# Reshaping an antibody against Porphyromonas P5

The surface this antibody covers on structural protein P5, from Porphyromonas, is a patch of helices and adjoining loops where charged and polar side chains lie beside hydrophobic ones. Nothing here is tested at the bench: every structure and effect on binding is a computed prediction.

Target sequence: MTQPRGLRNNNPLNIRRTQSKWLGEVDSLKGQRDTAFCQFSSLVYGYRAAGKLLQTYQKKYKLYVLSQIIGRWAPPSENNTRAYADRVATQMTQELGEPISVASLLDVCKDKETLCALLVSMHLVENGQFPSALELNAINQAVAMLCRG

Starting antibody Fv: VH: EVQLVQSGAEVKKPGASVKVSCKASGYDFFKSVIHWVRQAPGQGLEWIGGIVVYFGKIKYRQKFQGRVTMTADTSTSTVYMELSSLRSEDTAVYYCARQQLIFDGDRGFYYLDVWGQGTLVTVSS VL: DVQVTQSPSSLSASVGDRVTITCRSSQSILESGGNNSYSWYLHKPGKAPQLLIYEISNRASGVPDRFSGSGSGTDFTLTISSLQPEDFATYYCMQLRAMTLTFGQGTKVEIK

Modelled complex:
């Protein structure tokens, strides 16, 4: 049985490598280097990096609308962005118990529950499987790190 | 076989609390919303609230806000509904019901497909 | 909040009659996008409610084809084409929007 790439890398939302390193980013895992995608020493760091990047979208680029957030994360040149955004909207509606559409405004910097729901929903799309109890716990830990004080 | 099995009937005095359980089996409990609905004698069905099991989101009908608490125990696949400060008007049959969640489509399930057998709660002085 | 008004509140009918029950919502289903739907439930004394129709017009498993649902916008209808002895019960429409439920007041179908 082969894990999805993001899970093998402790990078469940598939963040690409850049010149800068994230907290907890490593050069390889188990002797295997992914040259395109980040690898993290733990899932918590992988989710934290993803959450931080989503917060940066809001702070730096003023991206509040779900379709715009997904459009930057998964550009049309590389992805079926509309399908991605639609899947995330459906999933977030189920998680938050409120209607969420691709046009919905999200506050991932101040609303911990929204950031958690977004990370859970993007995990499903990126990995093709629902997060395990361990992965859900790692998401909660990552959001706690990002939303302190 | 998908089932929701509820705890037995309760008799309570005004001002007390009641805690009704709803144990799920035959499906992935984690991937559901459990709703609570009641029917008082001579009345229609009334929504109380619901809990999204895997995420922990809870919503209550405003009428019950402050008197109702819902919890889920994933280790036993059981949801609890506790109603406090009971009044004679709270005499009813209380049902739990499942709304399924979808994880591979673009549209959710917006109906209640499985119901518990009901729990009679009688509040009398 | 969405209000759902069901009519009639009761009716008397004979075996073989065609029965029509309506629900009207204060808010159009078209305004809510894809995050809601309407369903119909049968409820007999001493039993749990039973799903009859989901997503406006789909019969639940095991429901006879004499039951049908239709509607759009604000108006939704349950039809029983030829009433049978086991169909004497109370019927409820219900809207579920994300996770918020709203029931109609119910329609009691009684033997004439």
């Amino acid at each position: 049985m082969t894990q999805p790439r993001g899970l093998r890398n402790n990078n469940p939302l598939n963040i690409r490598r850049t010149q800068s390193k994230w907290l907890g980013e490593v050069d390889s895992l188990k002797g295997q280097r992914d040259t395109a995608f980040c690898q993290f020493s733990s899932l918590v760091y992988g989710y934290r990096a993803a959450g931080k990047l989503l917060q940066t979208y809001q702070k730096k680029y003023k991206l509040y609308v779900l379709s715009q957030i997904i459009g930057r994360w998964a550009p049309p040149s590389e992805n079926n962005t509309r399908a991605y955004a639609d899947r995330v909207a459906t999933q977030m509606t189920q998680e938050l118990g409120e209607p969420i559409s691709v046009a919905s405004l999200l506050d991932v910097c101040k609303d911990k529950e929204t950031l958690c729901a977004l990370l859970v929903s993007m995990h499903l799309v990126e990995n093709g499987q629902f997060p395990s109890a361990l992965e859900l716990n790692a998401i909660n830990q990552a959001v706690a790190m990002l939303c302190r004080g | 076989e998908v089932q929701l099995v509820q705890s037995g009937a309760e008799v309570k005095k005004p001002g007390a609390s009641v805690k009704v359980s709803c144990k799920a089996s035959g499906y992935d409990f984690f991937k559901s919303v459990i709703h609570w609905v009641r029917q008082a004698p001579g009345q229609g069905l009334e929504w109380i609230g619901g809990i999204v099991v895997y995420f922990g989101k809870i919503k209550y009908r405003q009428k019950f806000q402050g008197r109702v608490t819902m919890t889920a125990d994933t280790s036993t696949s059981t949801v609890y509904m506790e109603l406090s400060s009971l009044r004679s008007e709270d005499t009813a049959v209380y049902y739990c019901a499942r709304q399924q969640l979808i994880f591979d489509g673009d549209r959710g399930f917006y109906y209640l497909d499985v119901w518990g057998q009901g729990t009679l709660v009688t509040v009398s002085s | 909040d969405v209000q759902v008004t069901q009519s009639p509140s009761s009716l008397s009918a004979s075996v073989g009659d065609r029965v029509t029950i309506t629900c009207r919502s204060s808010q159009s289903i078209l305004e809510s996008g894809g995050n809601n739907s309407y369903s119909w439930y049968l409820h007999k004394p001493g039993k749990a409610p039973q799903l009859l129709i989901y997503e406006i017009s789909n019969r639940a498993s095991g429901v006879p084809d004499r039951f049908s649902g239709s509607g759009s916008g604000t108006d939704f209808t349950l039809t029983i084409s030829s009433l049978q002895p086991e169909d004497f019960a109370t019927y409820y429409c219900m809207q579920l929007r994300a996770m918020t439920l709203t029931f109609g007041q119910g329609t009691k179908v009684e033997i004439k």

Antibody residues are marked VH or VL, and unmarked residues belong to P5. Numbering is sequential along each chain and follows no antibody scheme. Each step modifies the current lead, the best design up to that point.

## Step 1: Serine in place of VH Asp28, leucine in place of VH Phe30

Q: What would you expect this pair to do to binding strength?

A: Strengthen it, the prediction says, and both substitutions carry forward. In CDR-H1, the phenylalanine rests against Phe130 and Leu136, while the leucine meets Ala133 and Leu136, still hydrophobic company. VH position 28 makes no lasting contact either way, and VL Gly33 gains a backbone hydrogen bond to Thr90. Either substitution could be responsible.

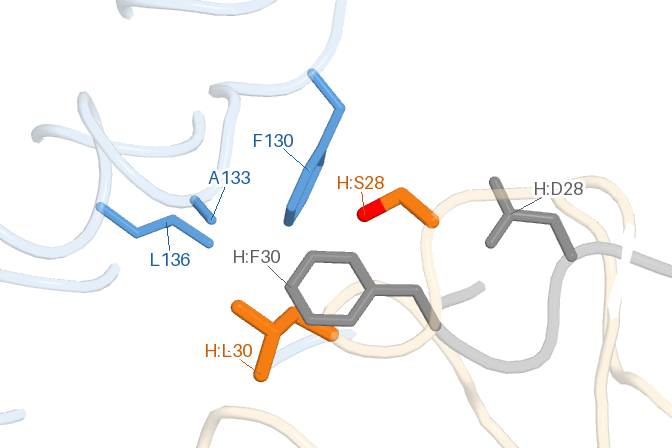
Serine replaces VH Asp28 and leucine replaces VH Phe30, with old side chains gray, new ones orange, and the target's Phe130, Ala133 and Leu136 blue. The close-ups each come from a single predicted structure, whose polar contacts are dashed; the text counts only contacts that most of the models share.

## Step 2: Glutamate in place of VL Gly33, histidine in place of VL Ala98

Q: What do these substitutions do to affinity?

A: They sharply reduce predicted affinity, so the current lead stands. The glycine's backbone bonds to Thr90, and the alanine nestles against Glu98 and Pro99. Larger residues may crowd these spots, but the variant cannot be placed reliably enough to tell.

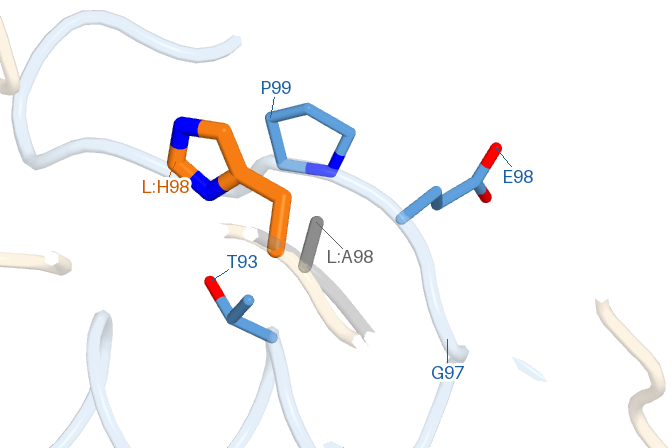
Histidine in place of VL Ala98, with Gly97, Glu98 and Pro99.

## Step 3: Leucine in place of VH Phe55

Q: Does leucine here make a weaker binder?

A: A stronger one, in fact, by prediction, and it becomes the current lead. This CDR-H2 phenylalanine touches Glu95, Glu113, Cys116 and Ala117, whereas leucine keeps only Glu95. Next door, VH Tyr54 gains contact with Val120 and Asn140, so the smaller side chain may let its neighbor settle better.

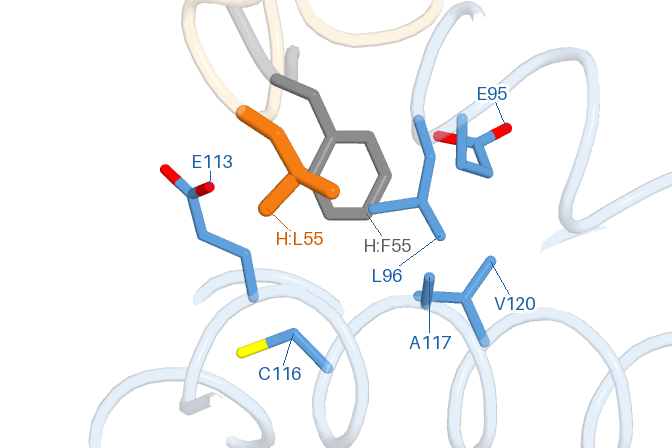
Leucine in place of VH Phe55, with Glu95, Glu113, Cys116 and Ala117.

## Step 4: Glutamine in place of VH Lys31, tyrosine in place of VH Phe103

Q: In short, what is the expected effect on binding?

A: Essentially none, and the pair is set aside. Glutamine keeps the lysine's Phe130 contact and hydrogen-bonds to the Pro131 backbone. In CDR-H3, tyrosine retains Arg87 and Thr90, reaches Leu124 and bonds to Gln91. The new bonds may merely repay the cost of taking polar groups out of water.

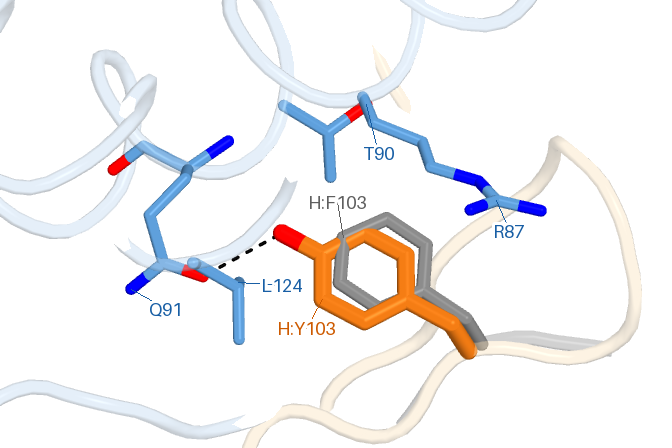
Tyrosine in place of VH Phe103, with Arg87, Thr90, Gln91 and Leu124.

## Step 5: Tyrosine in place of VH Lys31, leucine in place of VL Ala98

Q: True or false: this pair changes binding very little.

A: False; predicted binding deteriorates badly, and neither is kept. Tyrosine stays on Phe130 and adds packing and a hydrogen bond at Pro131, while leucine touches Glu98 and Pro99 as alanine does. Elsewhere, VH Tyr54 trades Asn140 for Glu95 and VH Leu101 leaves Gln94. The local contacts do not explain so large a loss.

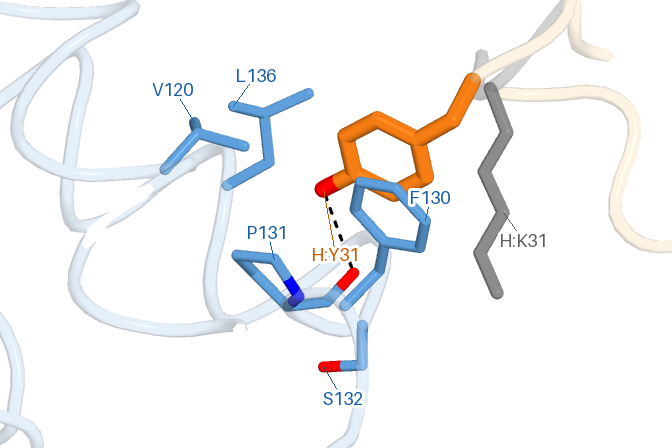
Tyrosine in place of VH Lys31, with Phe130 and Pro131.

## Step 6: Isoleucine in place of VH Tyr54, leucine in place of VH Asp106

Q: What might these aliphatic residues do to binding strength?

A: Probably weaken it greatly, the prediction says, so both are dropped. The tyrosine lies against Val120 and Leu136 and hydrogen-bonds to Asn140, while the aspartate touches Ala83. Isoleucine lacks tyrosine's reach and hydroxyl, a plausible cost, though the variant yields no trustworthy structure.

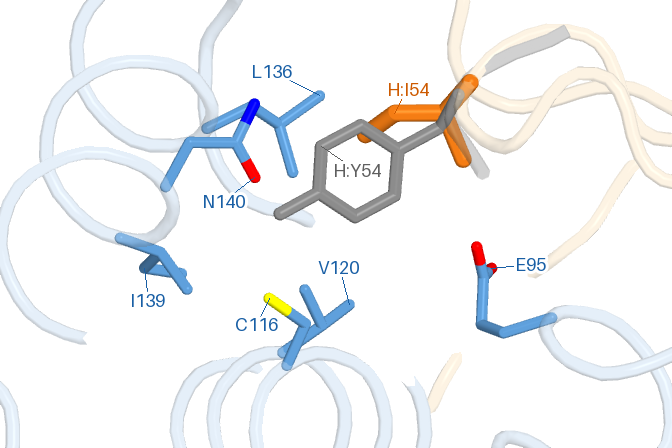
Isoleucine in place of VH Tyr54, overlaid on the earlier design's pose, with Val120, Leu136 and Asn140.

## Step 7: Asparagine in place of VH Leu30, arginine in place of VH Tyr54

Q: What happens to affinity with this more polar pair?

A: It falls steeply in the model, and the current lead stays. Asparagine only grazes Leu136, giving up leucine's fit there and at Ala133. Arginine keeps Leu136 and forms a salt bridge with Glu95, but loses Val120 and Asn140. The charge pair apparently cannot make up for the lost packing.

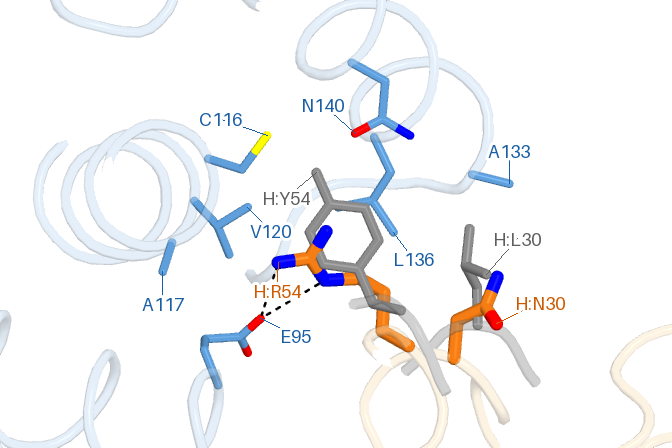
Asparagine replaces VH Leu30 and arginine replaces VH Tyr54, with Glu95, Val120, Ala133 and Leu136.

## Step 8: Isoleucine in place of VH Val33

Q: Does one extra carbon make this a weaker binder?

A: Yes, far weaker by prediction, so valine stays. Both side chains press on Gln94, but with isoleucine, VH Tyr54 moves from Asn140 to Glu95 and VH Lys57 loses its packing against Glu113. The added bulk in CDR-H1 may nudge the neighboring loop.

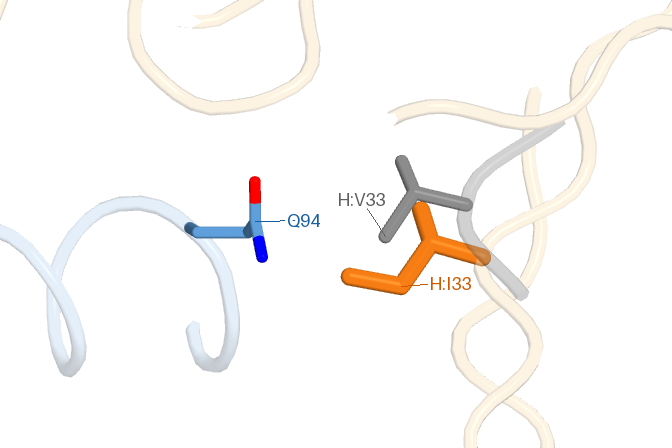
Isoleucine in place of VH Val33, with Gln94.

## Step 9: Tyrosine in place of VH Lys57, serine in place of VL Asn35

Q: Briefly, how should this pair affect binding?

A: It is expected to diminish binding severely, and is discarded. The lysine lies against Leu96 and forms a salt bridge with Glu113, while the asparagine hydrogen-bonds to Thr93 and the Ile100 backbone. Tyrosine lacks the charge and serine is shorter, so both links may suffer, but the variant's placement is uncertain.

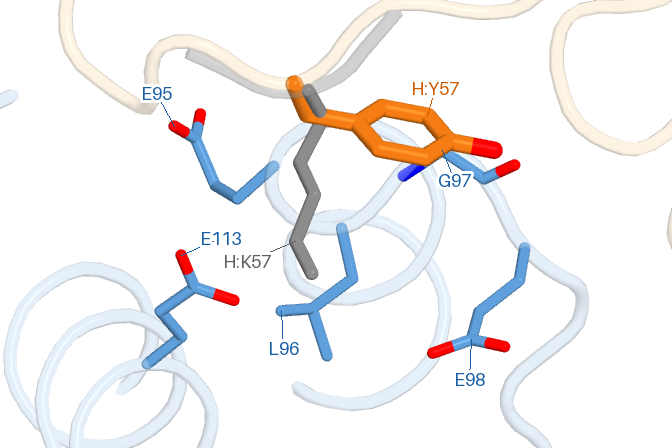
Tyrosine in place of VH Lys57, overlaid on the earlier design's pose, with Leu96 and Glu113.

## Step 10: Methionine in place of VH Phe103, phenylalanine in place of VH Asp106

Q: True or false: these CDR-H3 substitutions hardly alter binding.

A: False; modelled binding worsens, and the current lead holds. Methionine meets Gln91 instead of Arg87 and Thr90. The new phenylalanine covers Arg87 and Leu124, whereas the aspartate touches Ala83. A ring further along the loop seemingly cannot stand in for the original, though the two effects are inseparable.

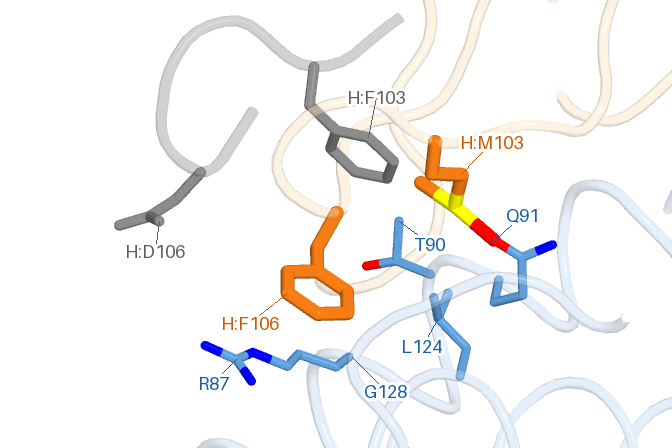
Methionine replaces VH Phe103 and phenylalanine replaces VH Asp106, with Arg87, Gln91 and Leu124, and the old binder overlaid on the new pose.

## Step 11: Phenylalanine in place of VH Leu55, methionine in place of VH Phe103

Q: What would you expect this combination to do to binding?

A: Probably weaken it, going by the prediction, so neither is adopted. Phenylalanine adds Cys116, Ala117 and Val120 to leucine's Glu95 contact, while methionine preserves Arg87 and Thr90. VH Tyr54 loses its packing against Val120 and Asn140, reversing its gain in step 3. The adjacent rings may compete for room, although methionine could also contribute.

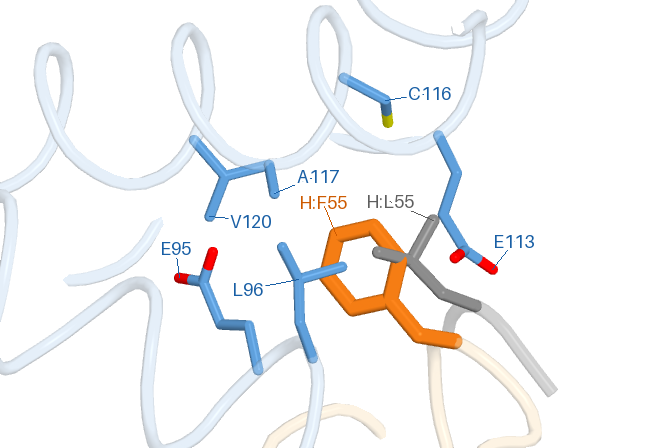
Phenylalanine in place of VH Leu55, with Glu95, Cys116, Ala117 and Val120.

## Step 12: Glutamine in place of VH Lys31, leucine in place of VH Gly108

Q: What does this pair do to affinity?

A: It raises predicted affinity, and both substitutions join the current lead. Glutamine again keeps Phe130 and bonds to the Pro131 backbone. In CDR-H3, where glycine scarcely reaches Thr90, leucine lies across Arg87, Thr90 and Leu124. Filling that space is an appealing explanation, since the glutamine also appears in the neutral step 4, but neither substitution is tried alone.

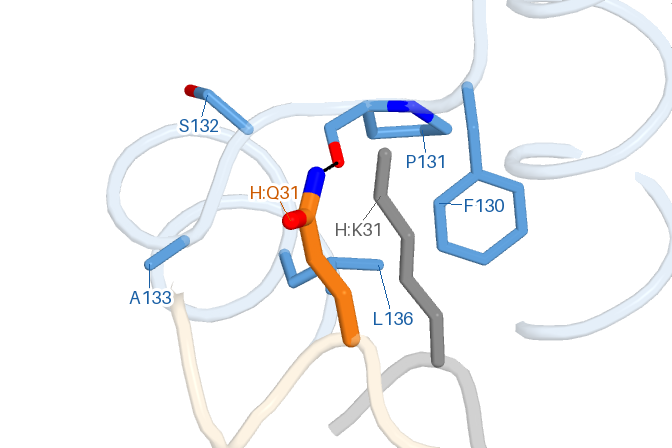
Glutamine in place of VH Lys31, with Phe130 and Pro131.

## Step 13: Aspartate in place of VH Tyr54, histidine in place of VH Phe103

Q: Is the resulting antibody a weaker binder?

A: Yes, much weaker as modelled, and it is dropped. In the current lead, the tyrosine bonds to Glu95 and covers Val120 and Leu136, while the phenylalanine contacts Arg87, Leu124 and Gly128. Aspartate could repel Glu95 and histidine is less hydrophobic, but no dependable structure is available to check.

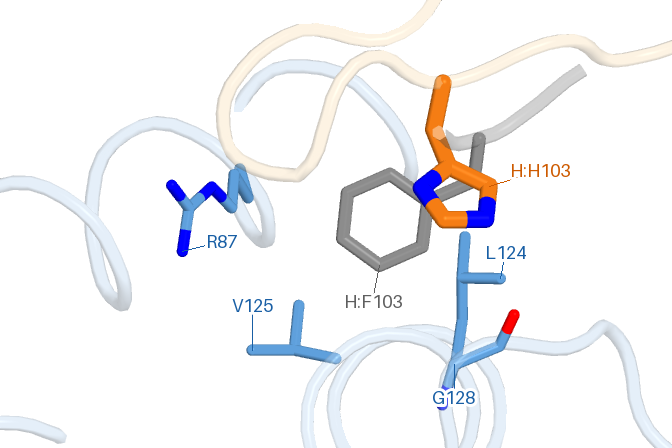
Histidine in place of VH Phe103, overlaid on the earlier design's pose, with Arg87, Leu124 and Gly128.

## Step 14: Threonine in place of VH Val52

Q: What is the expected effect of threonine here?

A: Binding is expected to diminish, so valine remains. Both residues only brush Gln94 and Glu95, which explains little. Nearby, VH Tyr54 lets go of Glu95 and leans toward Cys116 and Asn140, so swapping a methyl for a hydroxyl may act indirectly through CDR-H2.

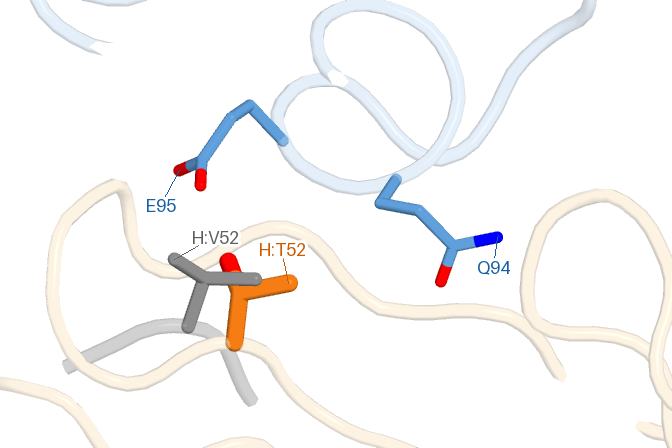
Threonine in place of VH Val52, with Gln94 and Glu95.

## Step 15: Aspartate in place of VH Leu101, threonine in place of VH Tyr110

Q: True or false: binding stays close to that of the current lead.

A: False; predicted binding deteriorates sharply, and both are rejected. The leucine sits against hydrophobic Leu124 and Phe130, whereas aspartate brings a negative charge close to Glu95. The tyrosine covers Thr90 and Gln94 and bonds to Gln91, whereas threonine just bonds to Gln94. CDR-H3 also loses backbone hydrogen bonds to Arg87. Repulsion and lost packing may both contribute.

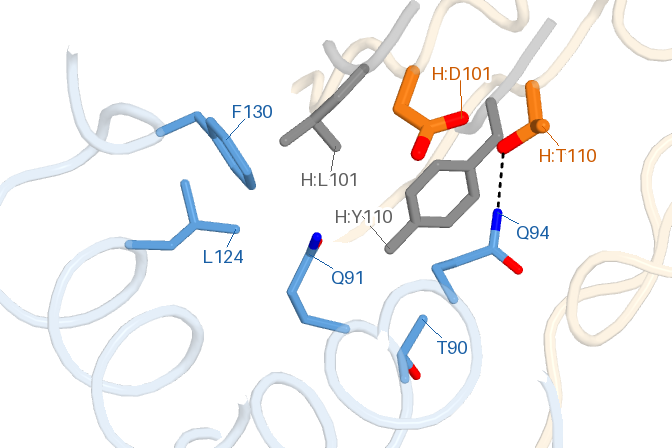
Aspartate replaces VH Leu101 and threonine replaces VH Tyr110, with Gln91, Gln94, Leu124 and Phe130.

## Step 16: Glycine in place of VH Tyr54, lysine in place of VL Arg97

Q: What, if anything, should this pair do to binding strength?

A: It is predicted to weaken it greatly, leaving the current lead unchanged. Glycine only skims Glu95, Phe130 and Leu136, without the tyrosine's packing or hydrogen bonds. Lysine loses the arginine's faint touch on Gln94 and Pro99. The antibody shifts on the target, perhaps because the ring no longer anchors it.

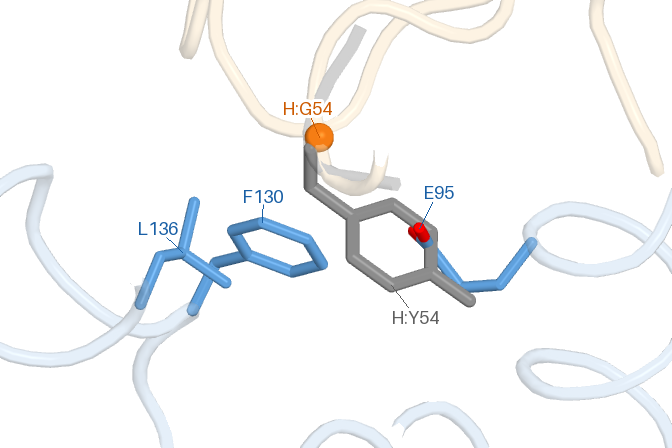
Glycine in place of VH Tyr54, with Glu95, Phe130 and Leu136, and the old binder overlaid on the new pose.

## The resulting design

The best design comes from step 12 and is predicted to bind far better than the starting antibody, with a confidently modelled interface. It carries VH Ser28, VH Leu30, VH Gln31, VH Leu55 and VH Leu108, with VL unchanged.

Final sequence: VH: EVQLVQSGAEVKKPGASVKVSCKASGYSFLQSVIHWVRQAPGQGLEWIGGIVVYLGKIKYRQKFQGRVTMTADTSTSTVYMELSSLRSEDTAVYYCARQQLIFDGDRLFYYLDVWGQGTLVTVSS VL: DVQVTQSPSSLSASVGDRVTITCRSSQSILESGGNNSYSWYLHKPGKAPQLLIYEISNRASGVPDRFSGSGSGTDFTLTISSLQPEDFATYYCMQLRAMTLTFGQGTKVEIK

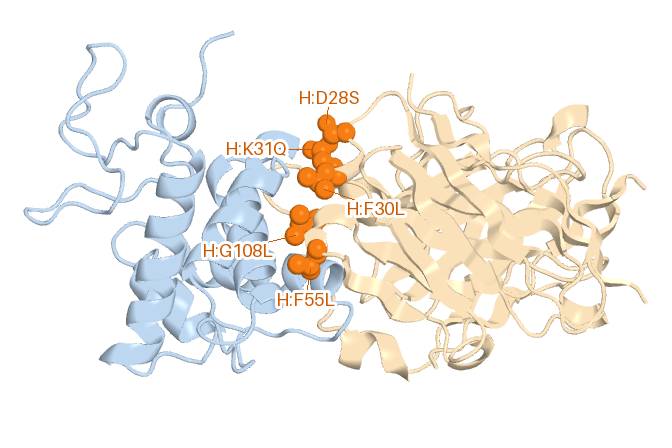
The final complex, with P5 pale blue, the antibody pale orange and the substituted side chains as orange spheres.

## What P5 wants from a binder

The predictions favor hydrophobic side chains over the target's nonpolar patches: VH Leu30 on Ala133 and Leu136, and VH Leu101, VH Phe103 and VH Leu108 around Leu124. They favor tyrosine at VH position 54, covering Val120 and Leu136 while bonding to Glu95, with leucine rather than phenylalanine at VH position 55.

Polar partners complete the modelled interface. VH Lys57 pairs with Glu113 and VH Asp106 with Arg87, while VH Tyr110 bonds to Gln91 and VH Gln31 to the Pro131 backbone.

The predictions discourage replacing VH Tyr54, enlarging VL Ala98 or putting an acidic residue near Glu95, although that evidence comes from paired substitutions. Single substitutions argue for keeping VH Val33 and VH Val52, where even conservative changes weaken predicted binding.